# Designing a minibinder against a DUF3859 protein

The target is a DUF3859 domain-containing protein from Thioalkalivibrio.

Target sequence: MKEIWDGSMDTVYYTSDEATLRAPCKVTIGRDQISVSYDLEGENYQYTGTADAPGHFILALANRPEETGGATLHRFPNSKLLEGYWEEGGVKGFWRIRLHEKVEPLGG

Starting binder: SAETVPLTPEIVIDLFVSAMDHIAPYDEEYREEVTELFSYLLDFFTEEEREEIYERMRERAEEEENPESVLEGIEELRRRYEERFQ

Modelled complex:
Amino acid sequence: MKEIWDGSMDTVYYTSDEATLRAPCKVTIGRDQISVSYDLEGENYQYTGTADAPGHFILALANRPEETGGATLHRFPNSKLLEGYWEEGGVKGFWRIRLHEKVEPLGG
Amino acid sequence: SAETVPLTPEIVIDLFVSAMDHIAPYDEEYREEVTELFSYLLDFFTEEEREEIYERMRERAEEEENPESVLEGIEELRRRYEERFQ
Repeated sequence: MKEIWDGSMDTVYYTSDEATLRAPCKVTIGRDQISVSYDLEGENYQYTGTADAPGHFILALANRPEETGGATLHRFPNSKLLEGYWEEGGVKGFWRIRLHEKVEPLGG
Repeated sequence: SAETVPLTPEIVIDLFVSAMDHIAPYDEEYREEVTELFSYLLDFFTEEEREEIYERMRERAEEEENPESVLEGIEELRRRYEERFQ
């Protein structure tokens, strides 16, 4: 049983004087699994992960074999806000994801 | 739609206050990691902008569910930044 959400994400990196705001993303949340998918400059990025405790997810970059990335996201039960930190190539950042609308799963 | 924009005091205030209000009261490691990260973001601001950030965060704290956590986070943030220059 999985929920699919349209969401938006805000990100900052501590080596950058720029932020990315309101980037559209899709978030799939299952019982012990999570996926966050978004496009950046025409490229799709997908972080997938599992819960190591209720509401605490450990994620890794999954669909870019030449890149590495790791992240965390925290969510209180039934909250529409997820927050965490992430790291790519030794650079750390913070991300906040707002869940806006559930999307009806299509038969596949 | 997505925007890549300059890092501003408003962005730092909004994100830090959110983090200190939501998860940080319940997760000390998270609080420490986020505070450290944001202390490096302060490198991109002038002294005047940093003081604006602290003051506006204090004003925002009264509107949050965990104002004491936000206020403590602000002081931790300032302290970590200043220690890097001593």

Every structure and outcome here comes from computational prediction, and none has been confirmed by experiment.

## Trial 1

What does Thr4His/Leu7Tyr/Glu33Leu/Phe44Arg do to the starting binder? It causes a large predicted loss. The contacts do not explain why, although binder position 7 gives up a backbone hydrogen bond to target Asp17 while making new bonds nearby. The starting binder remains the template, the best design so far, which takes on mutations only when they rank higher.

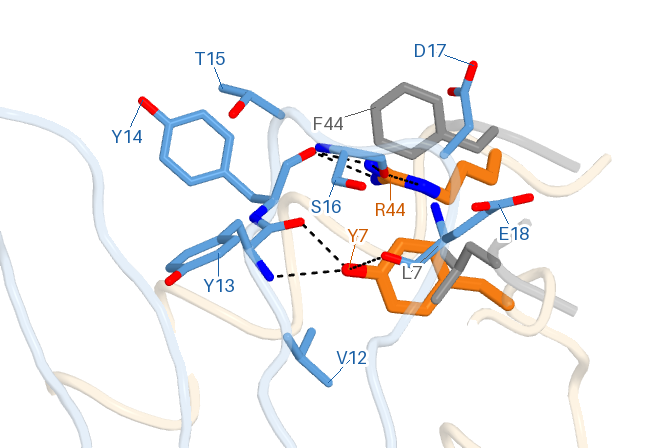
Leu7Tyr/Phe44Arg near target Val12 through Glu18, with old side chains gray, new ones orange and target residues blue. Each close-up shows one of several predicted models, with close polar atoms joined by dashes; the discussion ignores those that don't recur across predictions.

## Trial 2

How does Pro6Asn/Asp14Gln/Ile23His/Phe38Tyr fare? It ranks far lower than the template. Neutral Gln14 in the binder's first helix cannot keep the salt bridge to target Arg96, and binder loop residue 23 leaves target Phe76. Either may matter, as may adding a hydroxyl to the ring against target Phe94.

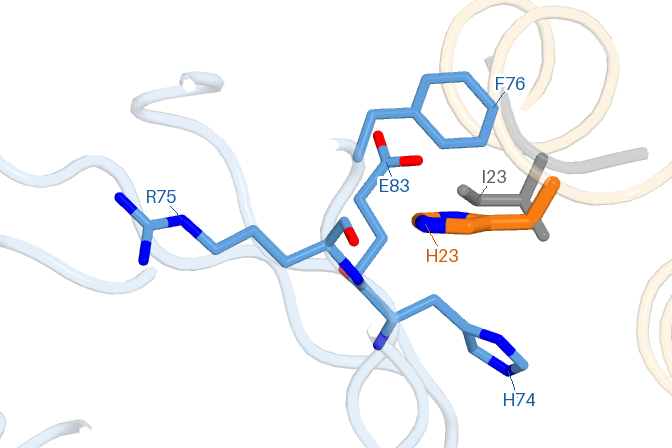
Ile23His with target His74, Arg75, Phe76 and Glu83.

## Trial 3

What follows from the loop mutations Ser1Trp/His22Arg? Predicted binding is essentially unchanged, so the template stays. Binder Trp1, like the serine, only grazes the target. Binder Arg22 turns a hydrogen bond with target Glu83 into a salt bridge and reaches target Phe76 and Ser79, so extra contacts need not bring a gain.

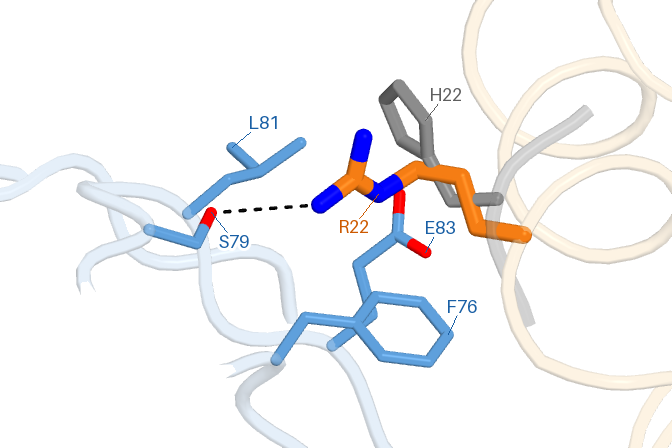
His22Arg with target Phe76, Ser79, Leu81 and Glu83.

## Trial 4

Does Val5Ala/Leu37Phe help or hurt? The design is predicted to bind worse. In the binder's strand, Ala5 keeps its backbone bond to target Ala19 but no longer reaches target Leu21. Phe37, in the binder's second helix, touches more of the target than leucine did, yet its bulk may fit less comfortably.

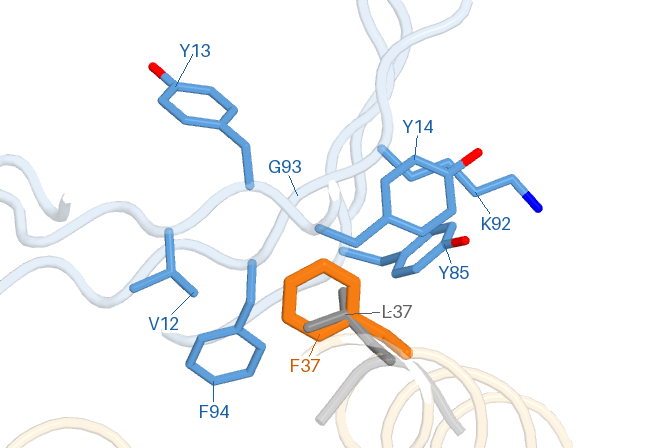
Leu37Phe among target Val12, Tyr14, Tyr85, Lys92 and Phe94.

## Trial 5

Where does Thr4Leu/Pro6Gly/His22Arg/Tyr40Val land? It ranks lower. This time binder Arg22 loses the bond to target Glu83, while binder positions 4 and 40 keep their partners. Glycine may also loosen the binder's strand, and valine offers target Tyr14 less surface than a ring does.

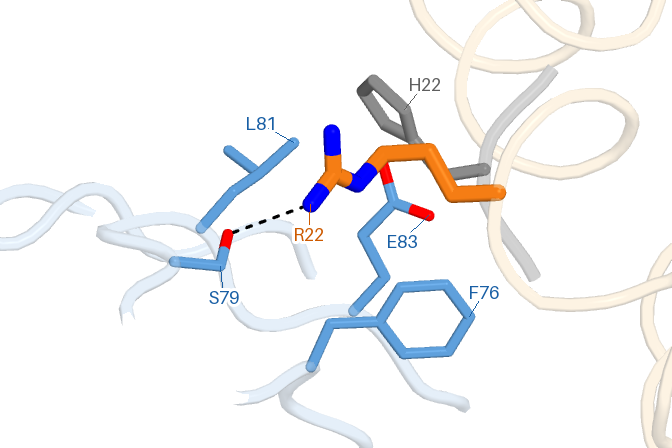
His22Arg beside target Phe76, Ser79, Leu81 and Glu83.

## Trial 6

What happens with the shorter side chains of Glu3Asp/Ile11Thr/Glu33Asp/Leu41Val? Predicted binding is reduced. Binder Asp3 retains the charge but loses the salt bridge to target Arg22, suggesting that reach matters. Binder Thr11 largely withdraws from target Ala19 and Leu21, as does binder Val41 from target Val12 and Tyr14.

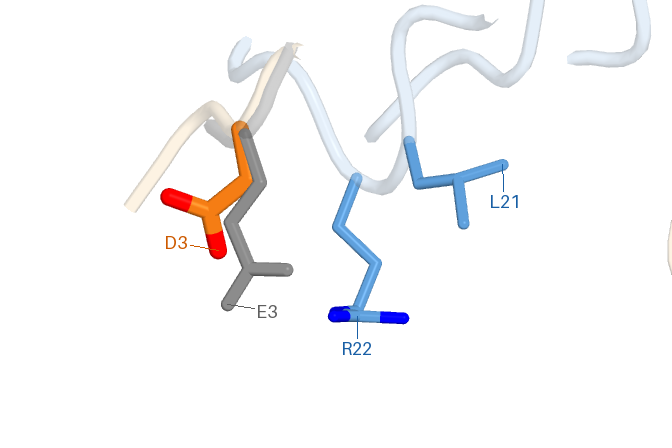
Glu3Asp with target Leu21 and Arg22.

## Trial 7

How does Thr4Phe/Ser18Thr compare with the template? The pair gives a predicted loss. Binder position 4 moves from target Glu18 to Thr20 and Leu40, and binder position 18 switches its hydrogen bond from target Glu83 to Arg96. The original partners may be more useful, though the two effects cannot be separated.

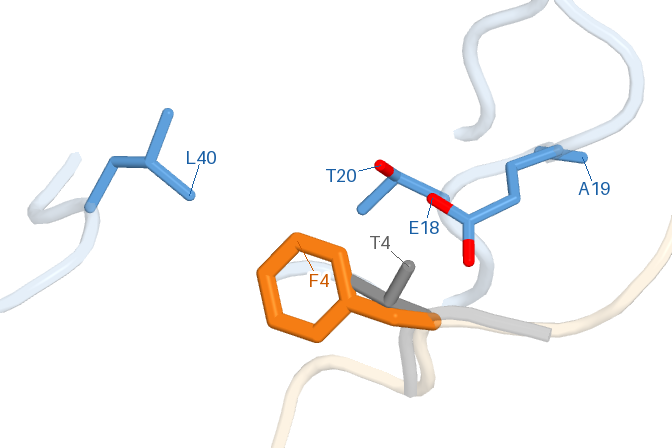
Thr4Phe with target Glu18, Ala19, Thr20 and Leu40.

## Trial 8

What comes of Pro6Ile/Leu15Met/Glu29Thr/Phe44Tyr? This variant is predicted to bind worse. Binder Tyr44 adds hydrogen bonds to the backbone of the target's Tyr14 to Ser16 loop. However, binder Met15 trades target Arg96 for Asp10, and binder Ile11 leaves target Leu21, so poorer seating of the first helix may outweigh those bonds.

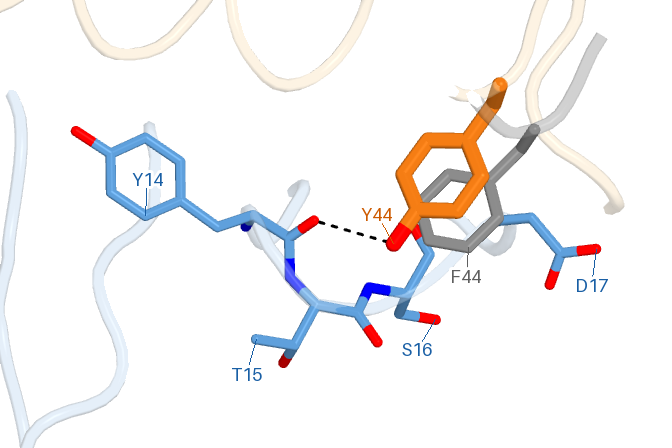
Phe44Tyr with target Tyr14, Thr15, Ser16 and Asp17.

## Trial 9

Which way does Val5Tyr/Asp14Gln move the design? It ranks lower. Binder Tyr5 hydrogen-bonds to target Arg22, which loses its salt bridge with binder Glu3. The bridge from binder position 14 to target Arg96 also goes, and leaving both arginines without their acidic partners is a plausible cause.

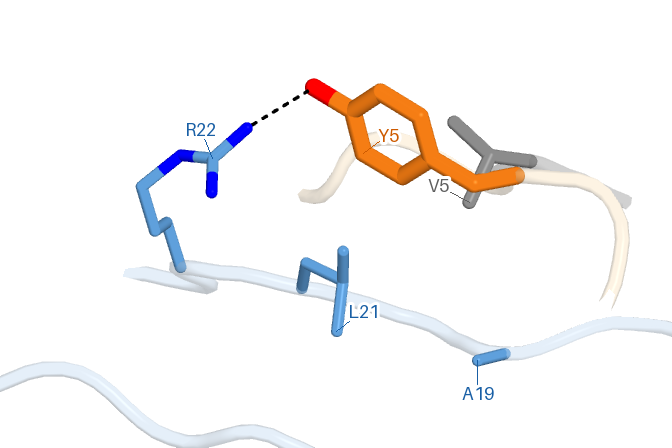
Val5Tyr with target Ala19, Leu21 and Arg22.

## Trial 10

What does Phe38Met/Tyr40Met do in the second helix? Predicted binding is sharply reduced. The methionines still meet target Phe94 and Tyr14, respectively, but binder Ile11, Ile23 and Leu37 all lose some packing. Flexible chains may support the surrounding interface less well than rigid rings.

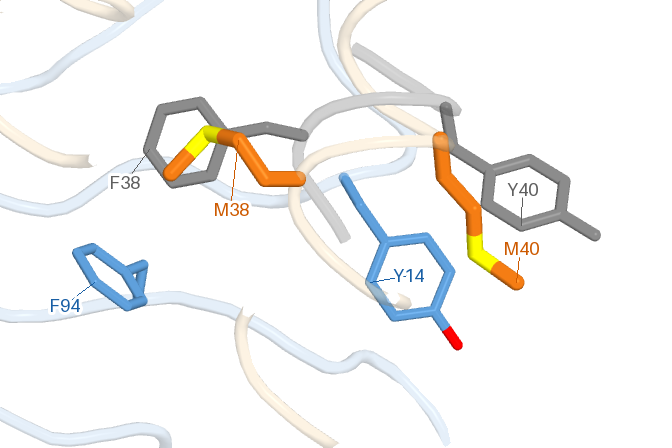
Phe38Met/Tyr40Met with target Tyr14 and Phe94.

## Trial 11

And what of Glu29Tyr/Tyr40His in the same helix? It brings a predicted gain, and both mutations enter the template. Binder His40 keeps a ring against target Tyr14, while binder Tyr29 has no lasting contact, so the cause is unclear. Small shifts may contribute: binder Ala19 gains a backbone hydrogen bond to target Glu83, and binder Leu37 reaches target Lys92.

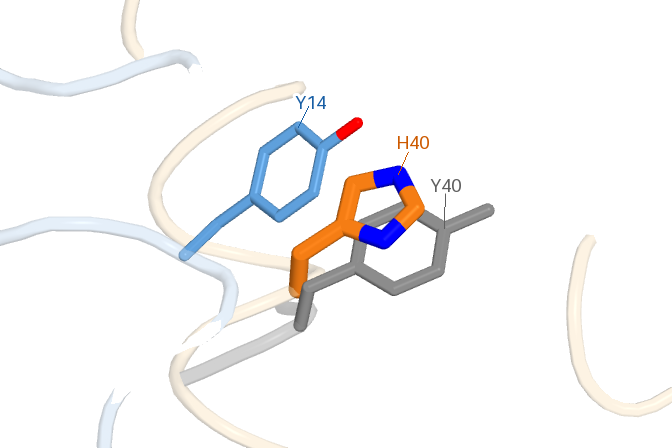
Tyr40His with target Tyr14.

## Trial 12

How does the new template respond to Glu3Arg/Asp14His/Leu15Ile/Ala19Gly? The result ranks far lower. Its placement on the target is too uncertain for new contacts to be read. Both acids that paired with target Arg22 and Arg96 are gone, and binder Arg3 could repel the former.

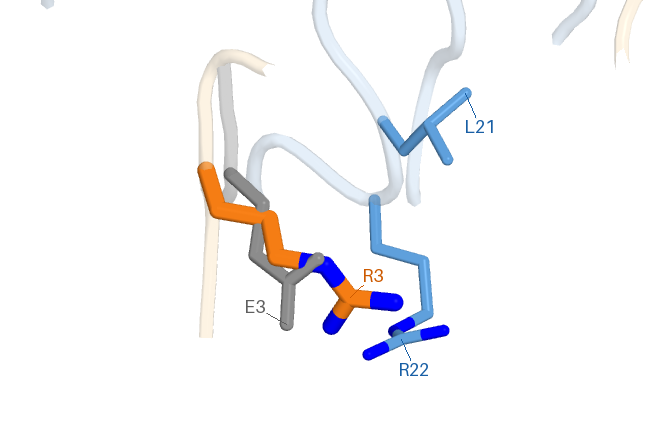
Glu3Arg with target Leu21 and Arg22.

## Trial 13

What is the effect of Leu15Tyr/Phe44Asp? The design is predicted to bind much worse. Binder Tyr15 keeps leucine's partners and hydrogen-bonds to target Asp10, though it may crowd the site. Where binder Phe44 covered target Tyr14 through Asp17, aspartate touches only Asp17, probably an unfavorable meeting of like charges.

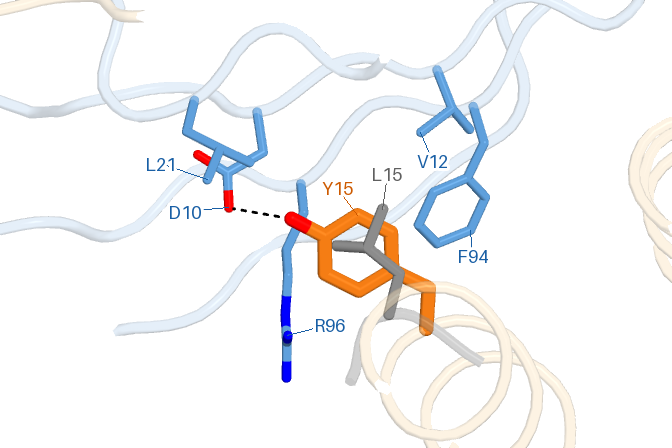
Leu15Tyr with target Asp10, Val12, Leu21, Phe94 and Arg96.

## Trial 14

Where does Glu3His/Asp14His/Ala19Leu/Glu33Asn leave the binder? It suffers a large predicted loss. No reliable bound arrangement emerges, so any explanation is tentative. The acids facing target Arg22 and Arg96 are again removed, and leucine may be too big where binder Ala19 sat against target Phe94.

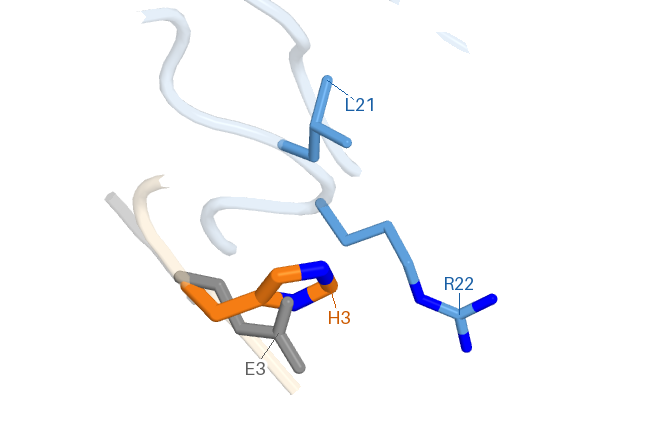
Glu3His with target Leu21 and Arg22.

## Trial 15

How do the phenylalanines of Leu37Phe/His40Phe perform? Predicted binding is reduced. Binder Phe40 stays against target Tyr14, while binder Phe37 gains target Val12 and Tyr13 but loses Tyr85. Together with trial 4, this hints that a ring is too bulky at position 37, although neither trial isolates it.

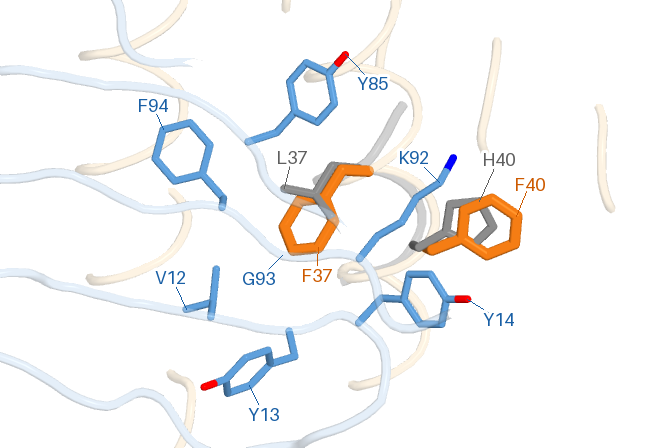
Leu37Phe/His40Phe among target Val12, Tyr13, Tyr14, Tyr85 and Phe94.

## Trial 16

What results from Ala2Gly/Thr4Arg/Leu37Ile/Leu41Asn? Predicted binding is improved, and all four mutations join the template. Binder Arg4 keeps threonine's contact with target Glu18 and adds salt bridges to it and to target Glu41. Binder Asn41 exchanges hydrophobic packing for a hydrogen bond to the backbone of target Tyr13. These polar contacts may outweigh the reduced contact at binder Gly2 and Ile37, but no single mutation can take the credit.

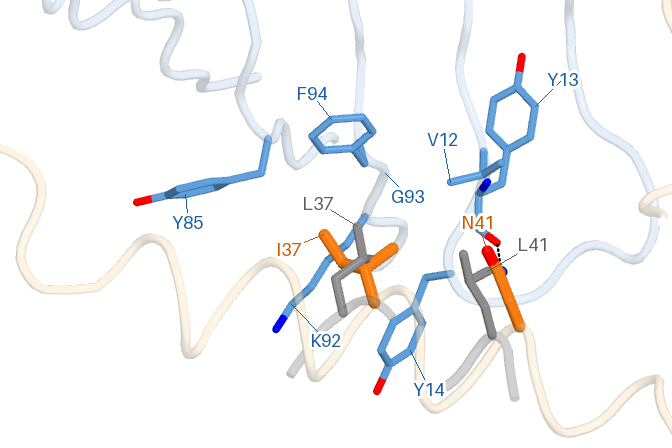
Leu37Ile/Leu41Asn among target Val12, Tyr13, Tyr14, Lys92 and Gly93.

## What this target wants

The best design combines the mutations of trials 11 and 16. It is predicted to bind far better than the starting binder, with a confidently modelled interface.

Final binder: SGERVPLTPEIVIDLFVSAMDHIAPYDEYYREEVTEIFSHNLDFFTEEEREEIYERMRERAEEEENPESVLEGIEELRRRYEERFQ

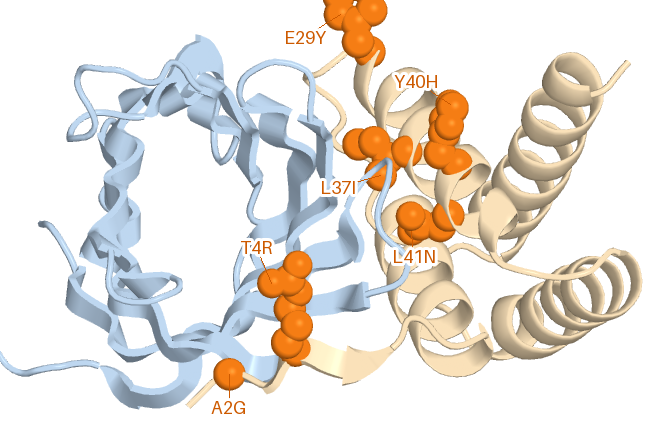
The final complex, with the target pale blue, the binder pale orange and side chains that differ from the start as orange spheres.

The predictions favor a binder strand whose Glu3 and Val5 pair with the backbone of target Leu21 and Ala19. They also favor complementary charges: binder Glu3 and Asp14 for target Arg22 and Arg96, and binder Arg4 for target Glu18 and Glu41.

Hydrophobic binder residues Ile11, Leu15, Ala19, Val34 and Phe38 cover the target's sheet around Val12, Leu21 and Phe94, while polar binder Ser18 and His22 hydrogen-bond to target Glu83. Near the target's Tyr14 loop, the preferred binder has a branched aliphatic chain at 37, rings at 40 and 44, and an amide at 41.

Because mutations came in groups, the warnings are inferences. The predictions disfavor removing the binder's acids at 3 and 14, shrinking its hydrophobic chains at 5 and 11, putting rings at 15 or 37, and giving up the rings at 38, 40 and 44.